# Fitting a minibinder to tRNA pseudouridine synthase B

A surface rich in lysine, arginine and exposed loop backbone poses an awkward chemical problem. Water already satisfies these groups, so a binder that covers them must offer polar partners in exchange, while also fitting the nonpolar side chains scattered among them. The site considered here, on tRNA pseudouridine synthase B from Bacteroides thetaiotaomicron, is such a surface.

Target sequence: MNFKKGEVLFFNKPLGWTSFKVVGHVRYHICRRIGVKKLKVGHAGTLDPLATGVMILCTGKATKRIEEFQYHTKEYVATLRLGATTPSYDLEHEIDATYPTGHITRELVEETLTHFLGAIEQVPPAFSACMVDGKRAYELARKGEEVELKAKQLVIDEIELLECRLDDPEPTIRIRVVCSKGTYIRALARDIGEALQSGAHLTELIRTRVGDVRLEDCLDPEHFKEWIDRQEIENDEDNN

The starting design is a helical minibinder of 64 residues: SIEEIYGGDPLSLASIYVGEIDDNTEKQRKKLVNKIIKELKKMGIDVPYEGIDKIVLEYIKESI

Predicted starting complex, target first:
């Protein structure tokens, strides 16, 4: 392996880690393994701290390929709690409202999900880094200003109901989604909840695939040191 | 090029440059944050200083 010439590595981001924690952890152990002080390491698409799954990292000269991976199709498995929302539409914030769920049947869920298939318009979530007229959406939300975020076009290639637990006091559905870059699964959860004439937020989010990269191809960042210690490192000076 | 790297995720850009910090002085951190902001602006991406500063600071804590 030659990390300065460039490597592309696949990681399964742990729950609670930021995307930058993965980068910093991986970069630290590479630099220590190869005896350098500095190395470019970047990731090809942010995952929220409460999400897990496939994260592609590029090292050295391979960082020029990061944009390539950002345009790959993504697959997610998401668990939505029905009948409640949070400000972020995930577990980063506490529940801010509750809604009825007694009208929701499996048939209604299956029908509703079909409306999200194909080219759709999505309003980004309030707590996102997306830009609205030169301002970030989270800044407007923090000020309590009533701002209409502009919908963006995206493509949902596949949406599949995996599990449906409607007889629970806290009803949930589990879905598989294949989508384009820039899709906010938190916003999808919001929009599904509204389409069900209720509310929803994410309780679990897993990115199961980026392009052809699957979870089974991924390294565990928490065991990365042991993995890199076993790798054969090319010595580009001494092979001349 | 920077254009080849940035297709619309400004945090991916930040991740590449954060690894250039080799000491944790406030002066070096501010210089790096401003560099990242400048490169983002070249791509038409306007991200406030405090957002990038938070990212850089979190990275330093994880890397040191």
């Amino acid at each position: 392996m030659n990390f300065k010439k460039g490597e592309v590595l696949f990681f399964n981001k742990p729950l609670g880690w930021t995307s930058f924690k993965v980068v910093g952890h991986v970069r630290y152990h590479i630099c220590r393994r190869i005896g350098v002080k500095k190395l470019k390491v970047g990731h090809a698409g942010t995952l929220d701290p409460l999400a897990t799954g496939v994260m592609i990292l590029c090292t050295g000269k391979a960082t020029k390929r990061i944009e390539e991976f950002q345009y790959h199709t993504k697959e997610y498995v998401a668990t939505l709690r029905l009948g409640a929302t949070t400000p972020s539409y995930d577990l980063e914030h506490e529940i801010d409202a509750t809604y009825p769920t007694g009208h929701i049947t499996r048939e209604l869920v299956e029908e509703t999900l079909t409306h999200f298939l194909g080219a759709i318009e999505q309003v980004p979530p309030a707590f996102s880094a997306c830009m609205v007229d030169g301002k970030r959406a989270y800044e407007l939300a923090r000020k309590g200003e009533e701002v209409e975020l502009k919908a963006k076009q995206l493509v949902i290639d596949e949406i599949e109901l995996l599990e449906c637990r409607l007889d629970d006091p806290e009803p949930t559905i589990r879905i598989r989604v294949v989508c384009s870059k820039g899709t906010y699964i938190r916003a999808l959860a919001r929009d599904i909840g509204e389409a069900l004439q209720s509310g929803a937020h994410l309780t679990e989010l897993i990115r199961t695939r980026v392009g052809d990269v699957r979870l089974e191809d991924c390294l565990d960042p928490e065991h990365f040191k042991e993995w890199i210690d076993r790798q054969e490192i090319e010595n580009d000076e001494d092979n001349n | 090029s920077i254009e080849e790297i940035y297709g619309g995720d400004p945090l991916s850009l930040a991740s590449i440059y954060v690894g250039e910090i080799d000491d944790n002085t406030e002066k070096q951190r501010k210089k790096l944050v401003n560099k990242i902001i400048k490169e983002l602006k070249k791509m038409g991406i306007d991200v406030p200083y405090e957002g990038i500063d938070k990212i850089v600071l979190e990275y330093i804590k994880e890397s040191i």

Every complex described here is a computed model, and every binding outcome is a prediction drawn from those models, not a measurement. Each variant is made from the best design so far, the incumbent, and compared with it. Replacements always refer to the binder.

## Along the binder's second helix

I16V, in helix 2, leaves predicted affinity about where it is. Valine is isoleucine less one carbon, and with neither residue can the binder be placed reliably on the target, so there are no contacts to compare. The starting design remains the incumbent.

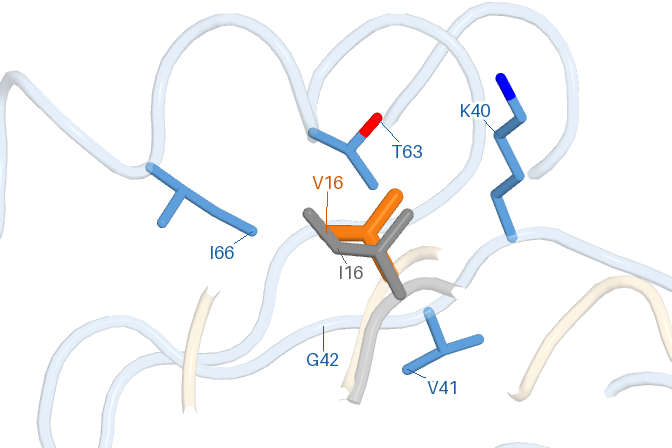
I16V, with the old side chain in gray, the new one in orange and target residues Lys40, Val41, Gly42, Thr63 and Ile66 in blue. Only one of the repeated predictions is pictured each time, with dashes for its possible hydrogen bonds; only those that persist from model to model count as bonds in the text.

G8E, in the same helix, is computed to be favorable and is carried forward. The binder now takes up a credible position, with its Glu8 lightly brushing target Ala44, Gly45, Thr46, Gln70 and Lys181. Glutamate favors a helix more than glycine does, and its charge may suit the nearby lysine, though such faint contacts leave the cause uncertain.

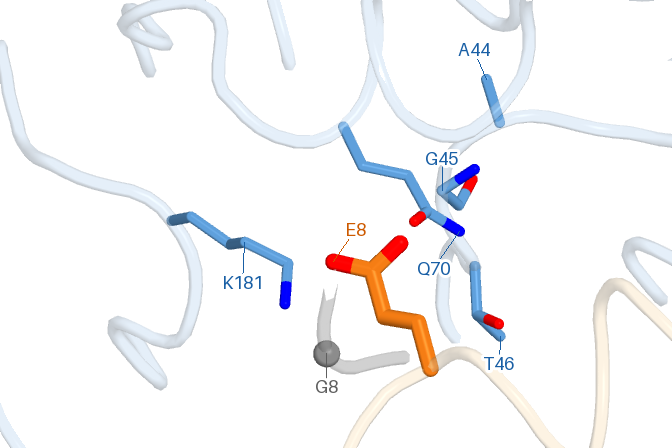
G8E near target Ala44, Gly45, Thr46, Gln70 and Lys181, with the old binder laid onto the new pose.

With E20W, at the far end of helix 2, predicted affinity falls. The binder's Glu20 rests against target Lys40 and forms a salt bridge with it. Tryptophan touches both that lysine and target Lys38 but cannot pair with their charge, and the binder shifts. The added surface probably fails to repay the lost ion pair, and glutamate stays.

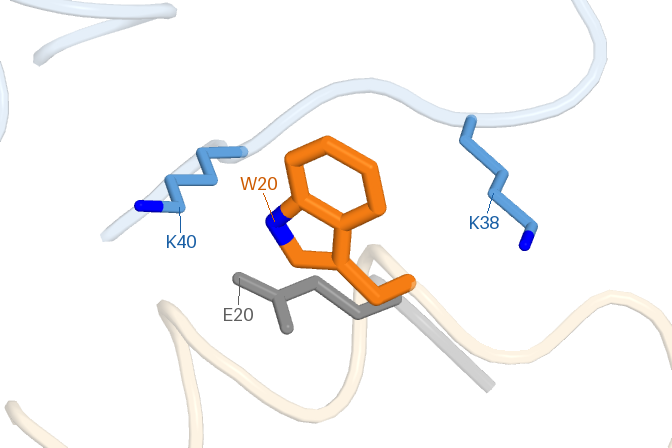
E20W beside target Lys38 and Lys40.

S12R, in the middle of helix 2, is computed to be roughly neutral and is not kept. The binder's Ser12 hydrogen-bonds to target Gln70 and the backbone of target His43. In a shifted pose, arginine instead leans on target Thr46 and hydrogen-bonds to it, apparently an even trade.

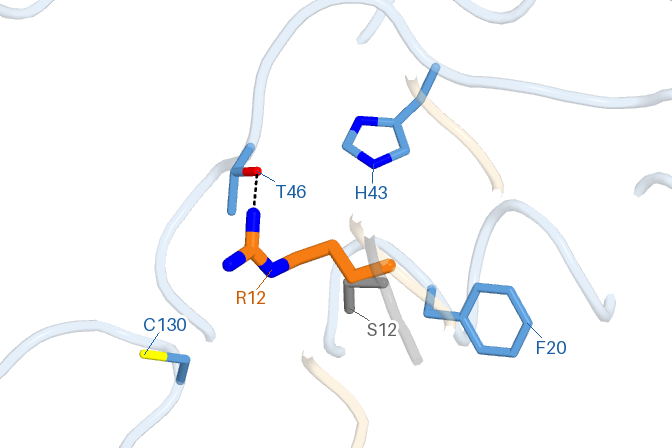
S12R with target Phe20, His43, Thr46 and Cys130, the old binder overlaid on the new pose.

Combining L11Y in helix 2 with Y59K in helix 4 gives a variant expected to be a far weaker binder. In the incumbent, Leu11 and Tyr59 both lie against target Phe20, and the leucine also meets target Thr46. After the replacements, the model finds no convincing arrangement. Crowding at one position or a charge beside the target's aromatic ring at the other could be responsible, and both replacements are dropped.

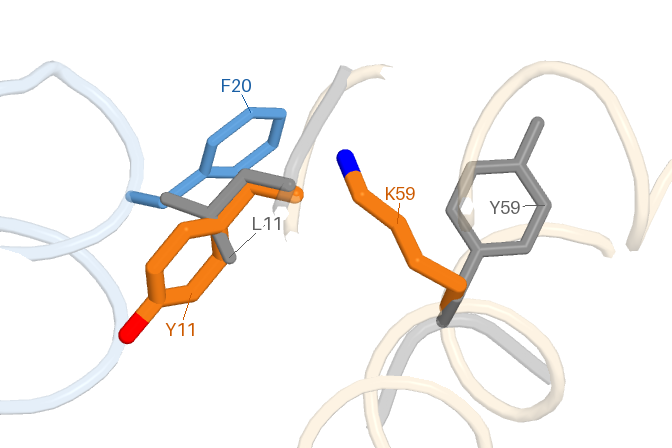
L11Y and Y59K around target Phe20, with the old binder laid onto the new pose.

## The chain ends and helix 2

When S12R is paired with I64R at the binder's C terminus, predicted affinity rises, and both enter the incumbent. Arg12 gives up the serine's hydrogen bonds to lie against target Ile66, while binder position 64 has no lasting contact before or after. Since S12R alone is neutral, the gain seems to need I64R, by itself or in combination, but the contacts do not show why.

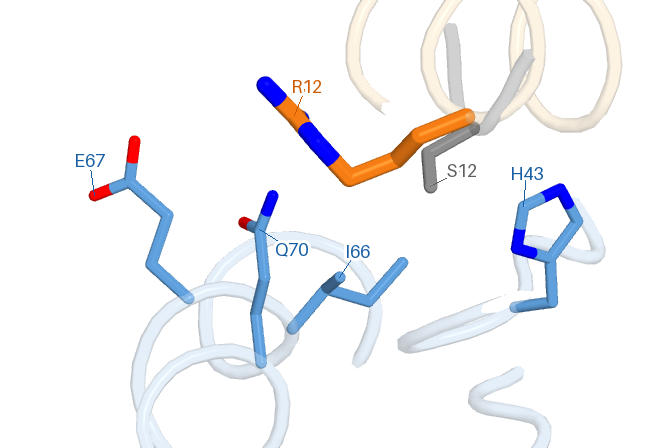
S12R among target His43, Ile66, Glu67 and Gln70.

E4Q, in helix 1, makes little difference to predicted affinity. The binder's Glu4 touches target Ala126 and forms a salt bridge with target Arg186. With glutamine the pose moves, and the amide hydrogen-bonds to target Asp48, Asp90 and Glu92 while its backbone pairs with that of target Ala129. Unlike a carboxylate, an amide can donate hydrogen bonds to acids, which may offset the lost bridge. The incumbent keeps Glu4.

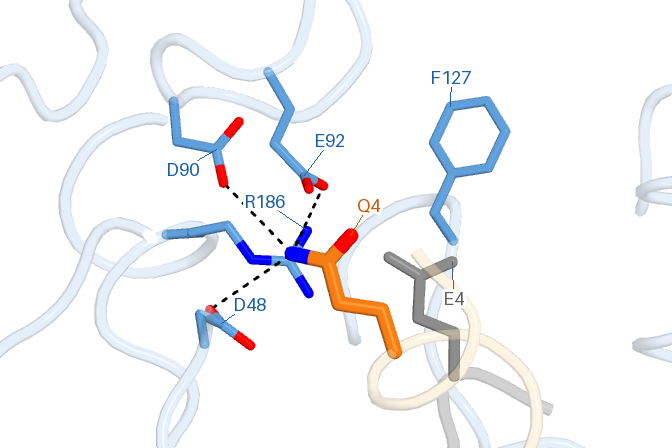
E4Q with target Asp48, Asp90, Glu92 and Arg186, the old binder overlaid on the new pose.

R12Y is computed to be strongly unfavorable and is discarded. Where the binder's Arg12 lies along target Ile66, tyrosine leaves the complex without a dependable pose. A flexible arginine can plausibly bend out of a confined space in a way that a rigid ring cannot.

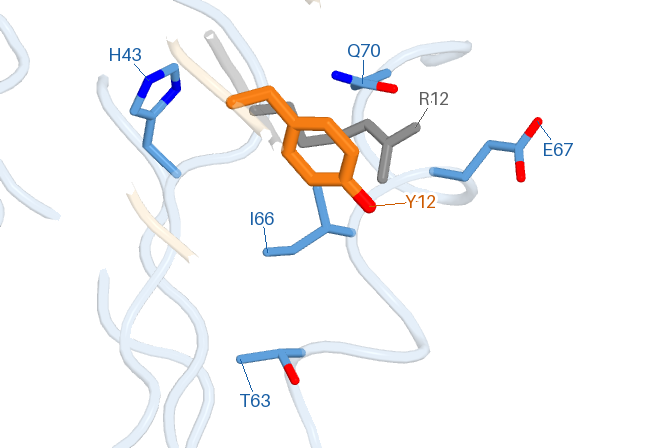
R12Y near target His43, Thr63, Ile66, Glu67 and Gln70.

Predicted affinity is lower with E20Y, so Glu20 stays in the binder. Tyrosine contacts target Leu39 and Lys40 but forfeits the salt bridge to the lysine. The pose also shifts, costing binder Glu3 its hydrogen bonds to target Thr46 and Tyr184. As with tryptophan, a ring seems a poor substitute for an acid beside this basic loop.

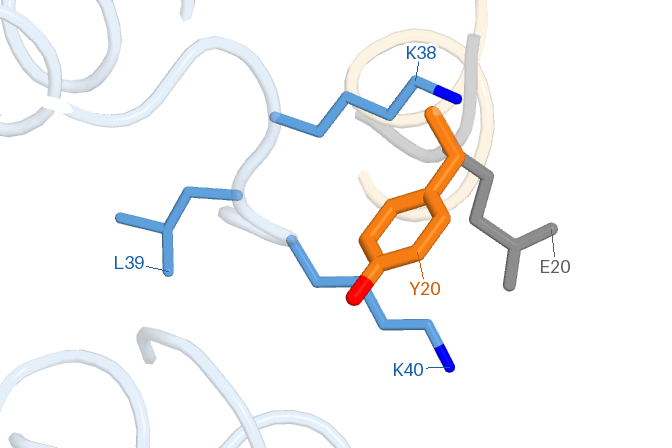
E20Y against target Lys38, Leu39 and Lys40.

## Helix 4 and the middle of helix 2

G51V, in helix 4, is expected to make a stronger binder and joins the incumbent. Neither residue holds a steady contact with the target. Elsewhere, binder Val18 meets target Arg27 and binder Glu62 gains a backbone hydrogen bond with target His25, while binder Asp9 loses its bond to target Gln70. The benefit looks indirect, perhaps because replacing a flexible glycine firms up the fold.

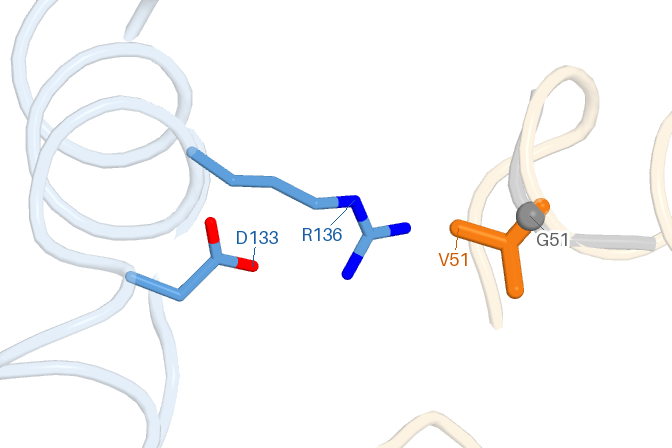
G51V with target Asp133 and Arg136.

With R12T, predicted affinity rises slightly, and threonine is carried forward. Arginine in this incumbent touches target Ile66 and Gln70. Threonine keeps the first contact and hydrogen-bonds to the glutamine, while binder Ser15 gains a bond to the backbone of target His43. A compact side chain bearing both a methyl and a hydroxyl seems to suit these mixed neighbors.

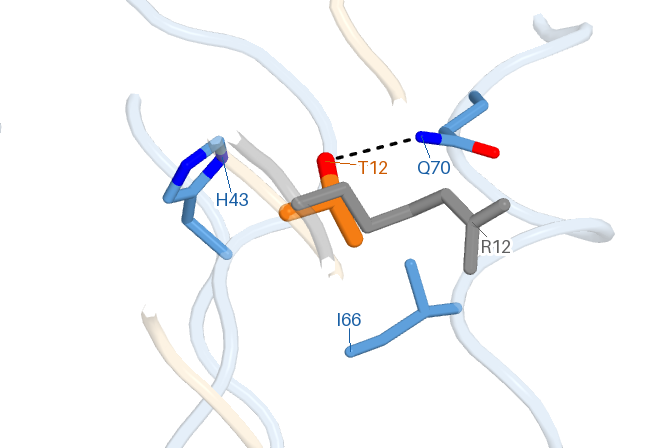
R12T beside target His43, Ile66 and Gln70.

T12R together with I52M, in helix 4, is computed to be unfavorable, and neither is kept. Arginine still touches target Ile66 and swaps the hydrogen bond to target Gln70 for a salt bridge with target Glu67. Binder position 52 makes no persistent contact with either side chain. The loss cannot be divided between the replacements, but a new salt bridge evidently does not guarantee a gain.

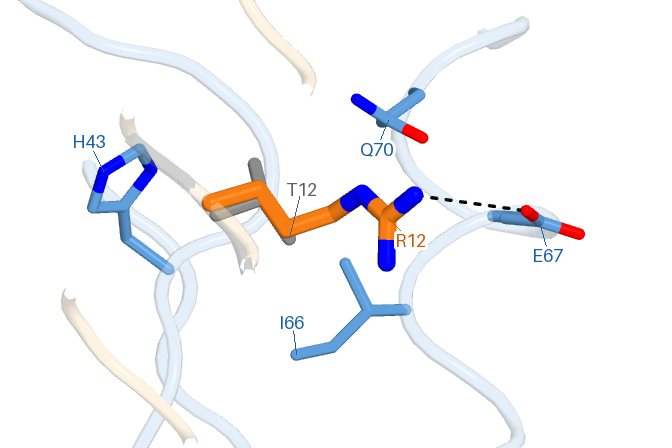
T12R with target His43, Ile66, Glu67 and Gln70.

T12Y sends predicted affinity sharply down, so threonine stays. Its contact with target Ile66 and hydrogen bond to target Gln70 give way to a complex that cannot be modeled with confidence. Tyrosine has this effect whether it replaces arginine or threonine, supporting the idea that a broad, stiff ring does not fit here.

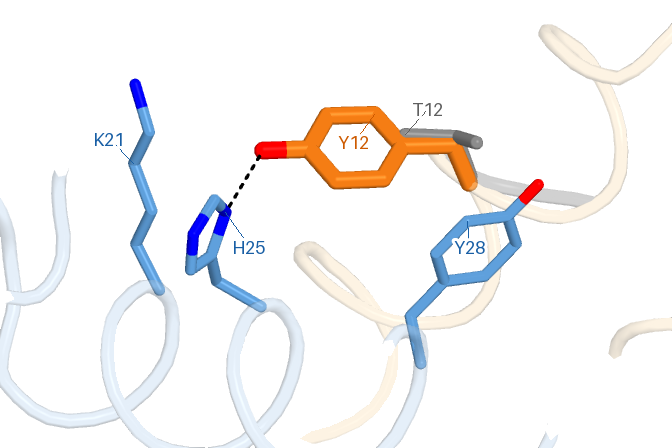
T12Y with target Lys21, His25 and Tyr28, the old binder laid onto the new pose.

## Around the target's Phe20

I55M, in helix 4, leaves predicted affinity essentially unchanged. The binder's Ile55 only grazes target Phe20, whereas the longer methionine settles against it. However, binder Glu58 loses contact with the same ring, and other contacts come and go, so the changes may cancel. Isoleucine is retained.

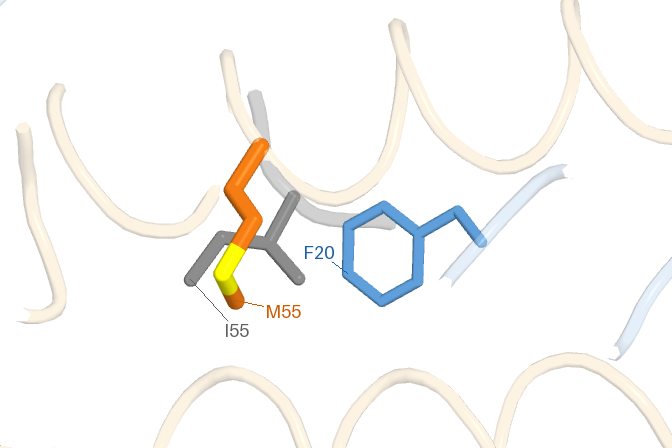
I55M next to target Phe20.

The Y59L variant is expected to be a weaker binder and is set aside. The binder's Tyr59 lies against target Phe20 and Val23 and hydrogen-bonds to target His43. Leucine preserves only the phenylalanine contact, and binder Ser15 also loses its hydrogen bonds to target Arg27 and His43. Being nonpolar seems insufficient here without tyrosine's reach, ring or hydroxyl.

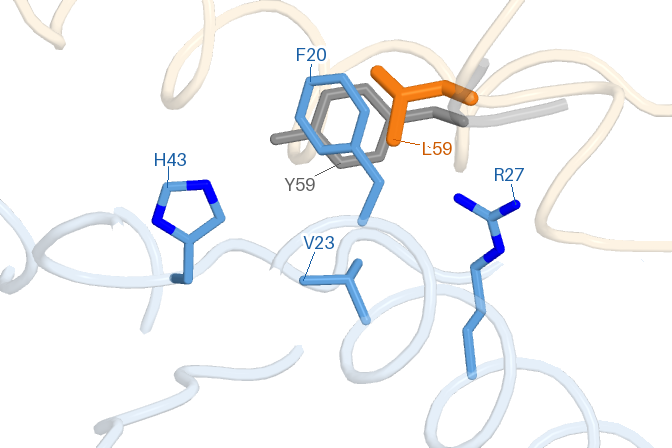
Y59L among target Phe20, Val23, Arg27 and His43.

With I37V in helix 3 and E62L in helix 4, predicted affinity is far lower, and the incumbent stands. Binder position 37 has no stable target contact in either form. The binder's Glu62 touches target Phe20 and Lys21, while leucine reaches only the ring. Removing an acid near a lysine may hurt, as may trimming a side chain that supports the binder's fold, but neither replacement is tested alone.

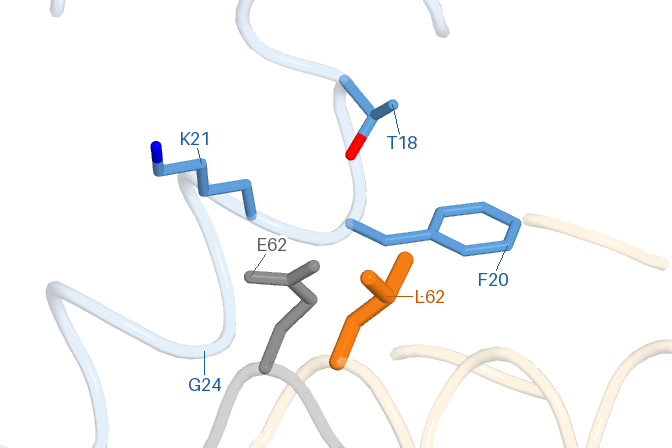
E62L near target Thr18, Phe20, Lys21 and Gly24.

## Beside the target's Arg27 and Arg186

V18G, late in helix 2, is computed to be favorable and is adopted. The binder's Val18 rests on target Arg27, and glycine gives up that contact. The binder repositions, bringing its Ala14 and Ser15 against target Phe20 and its Ile5 against target Cys130, although its Tyr59 leaves target Val23. Removing the side chain may let the helix seat more closely.

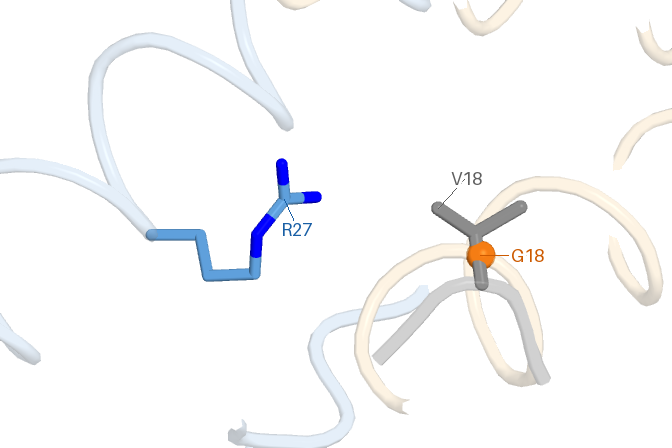
V18G beside target Arg27.

For E4D, predicted affinity is about the same, and glutamate stays. Aspartate keeps the salt bridge to target Arg186 and the contacts with target Pro125 and Ala126, but no longer reaches target Tyr184. The shorter acid apparently does much the same job.

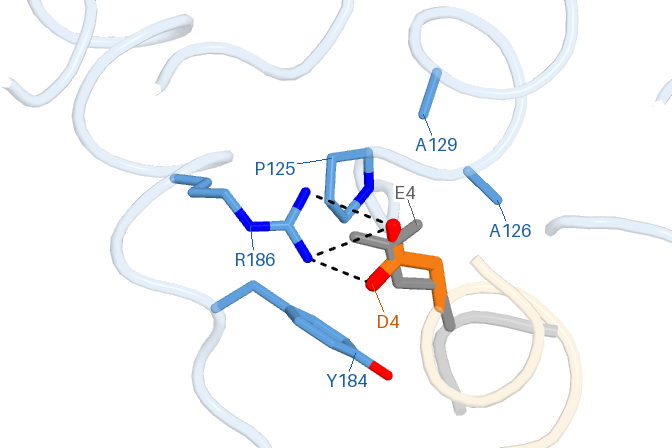
E4D with target Pro125, Ala126, Ala129, Tyr184 and Arg186.

## The interface as a whole

The best design of the series carries G8E, S12T, V18G, G51V and I64R. Its interface is modeled with confidence, and it is expected to be a far stronger binder than the start.

Final sequence: SIEEIYGEDPLTLASIYGGEIDDNTEKQRKKLVNKIIKELKKMGIDVPYEVIDKIVLEYIKESR

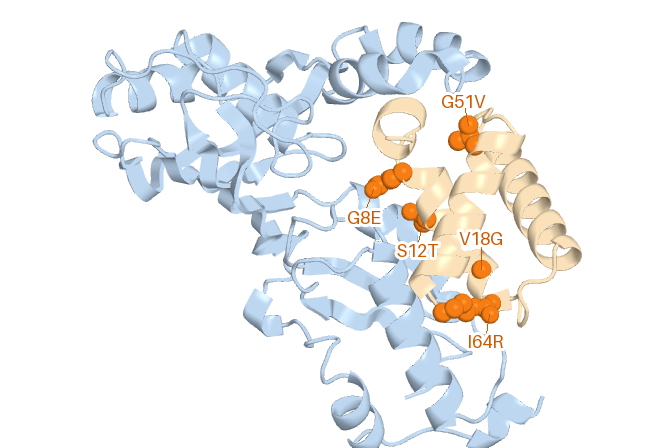
The final complex, with the target in pale blue, the binder in pale orange and side chains that differ from the start as orange spheres.

The predictions favor a binder that surrounds target Phe20, here with Leu11, Ala14 and Ser15 from helix 2 and Ile55, Glu58, Tyr59 and Glu62 from helix 4. Tyrosine is preferred to leucine at binder position 59, while isoleucine and methionine serve about equally at 55.

Along the binder's helix 2, they favor glutamate at 8, which in the final model hydrogen-bonds to the backbone of target Thr46, and glutamate at 20, beside target Lys40. Threonine has a slight edge over arginine at 12, where it meets target Ile66 and Gln70. In helix 1, Glu4 pairs with target Arg186, though aspartate or glutamine does about as well. Glycine at binder position 18 and valine at 51 are favored without steady contacts of their own, probably through their effects on pose and fold.

The predictions argue against tyrosine at binder position 12, against tryptophan or tyrosine at 20, and against the pairs L11Y with Y59K and I37V with E62L. Overall, they favor close packing around the target's exposed phenylalanine, with hydroxyls and acids to meet the polar groups around it.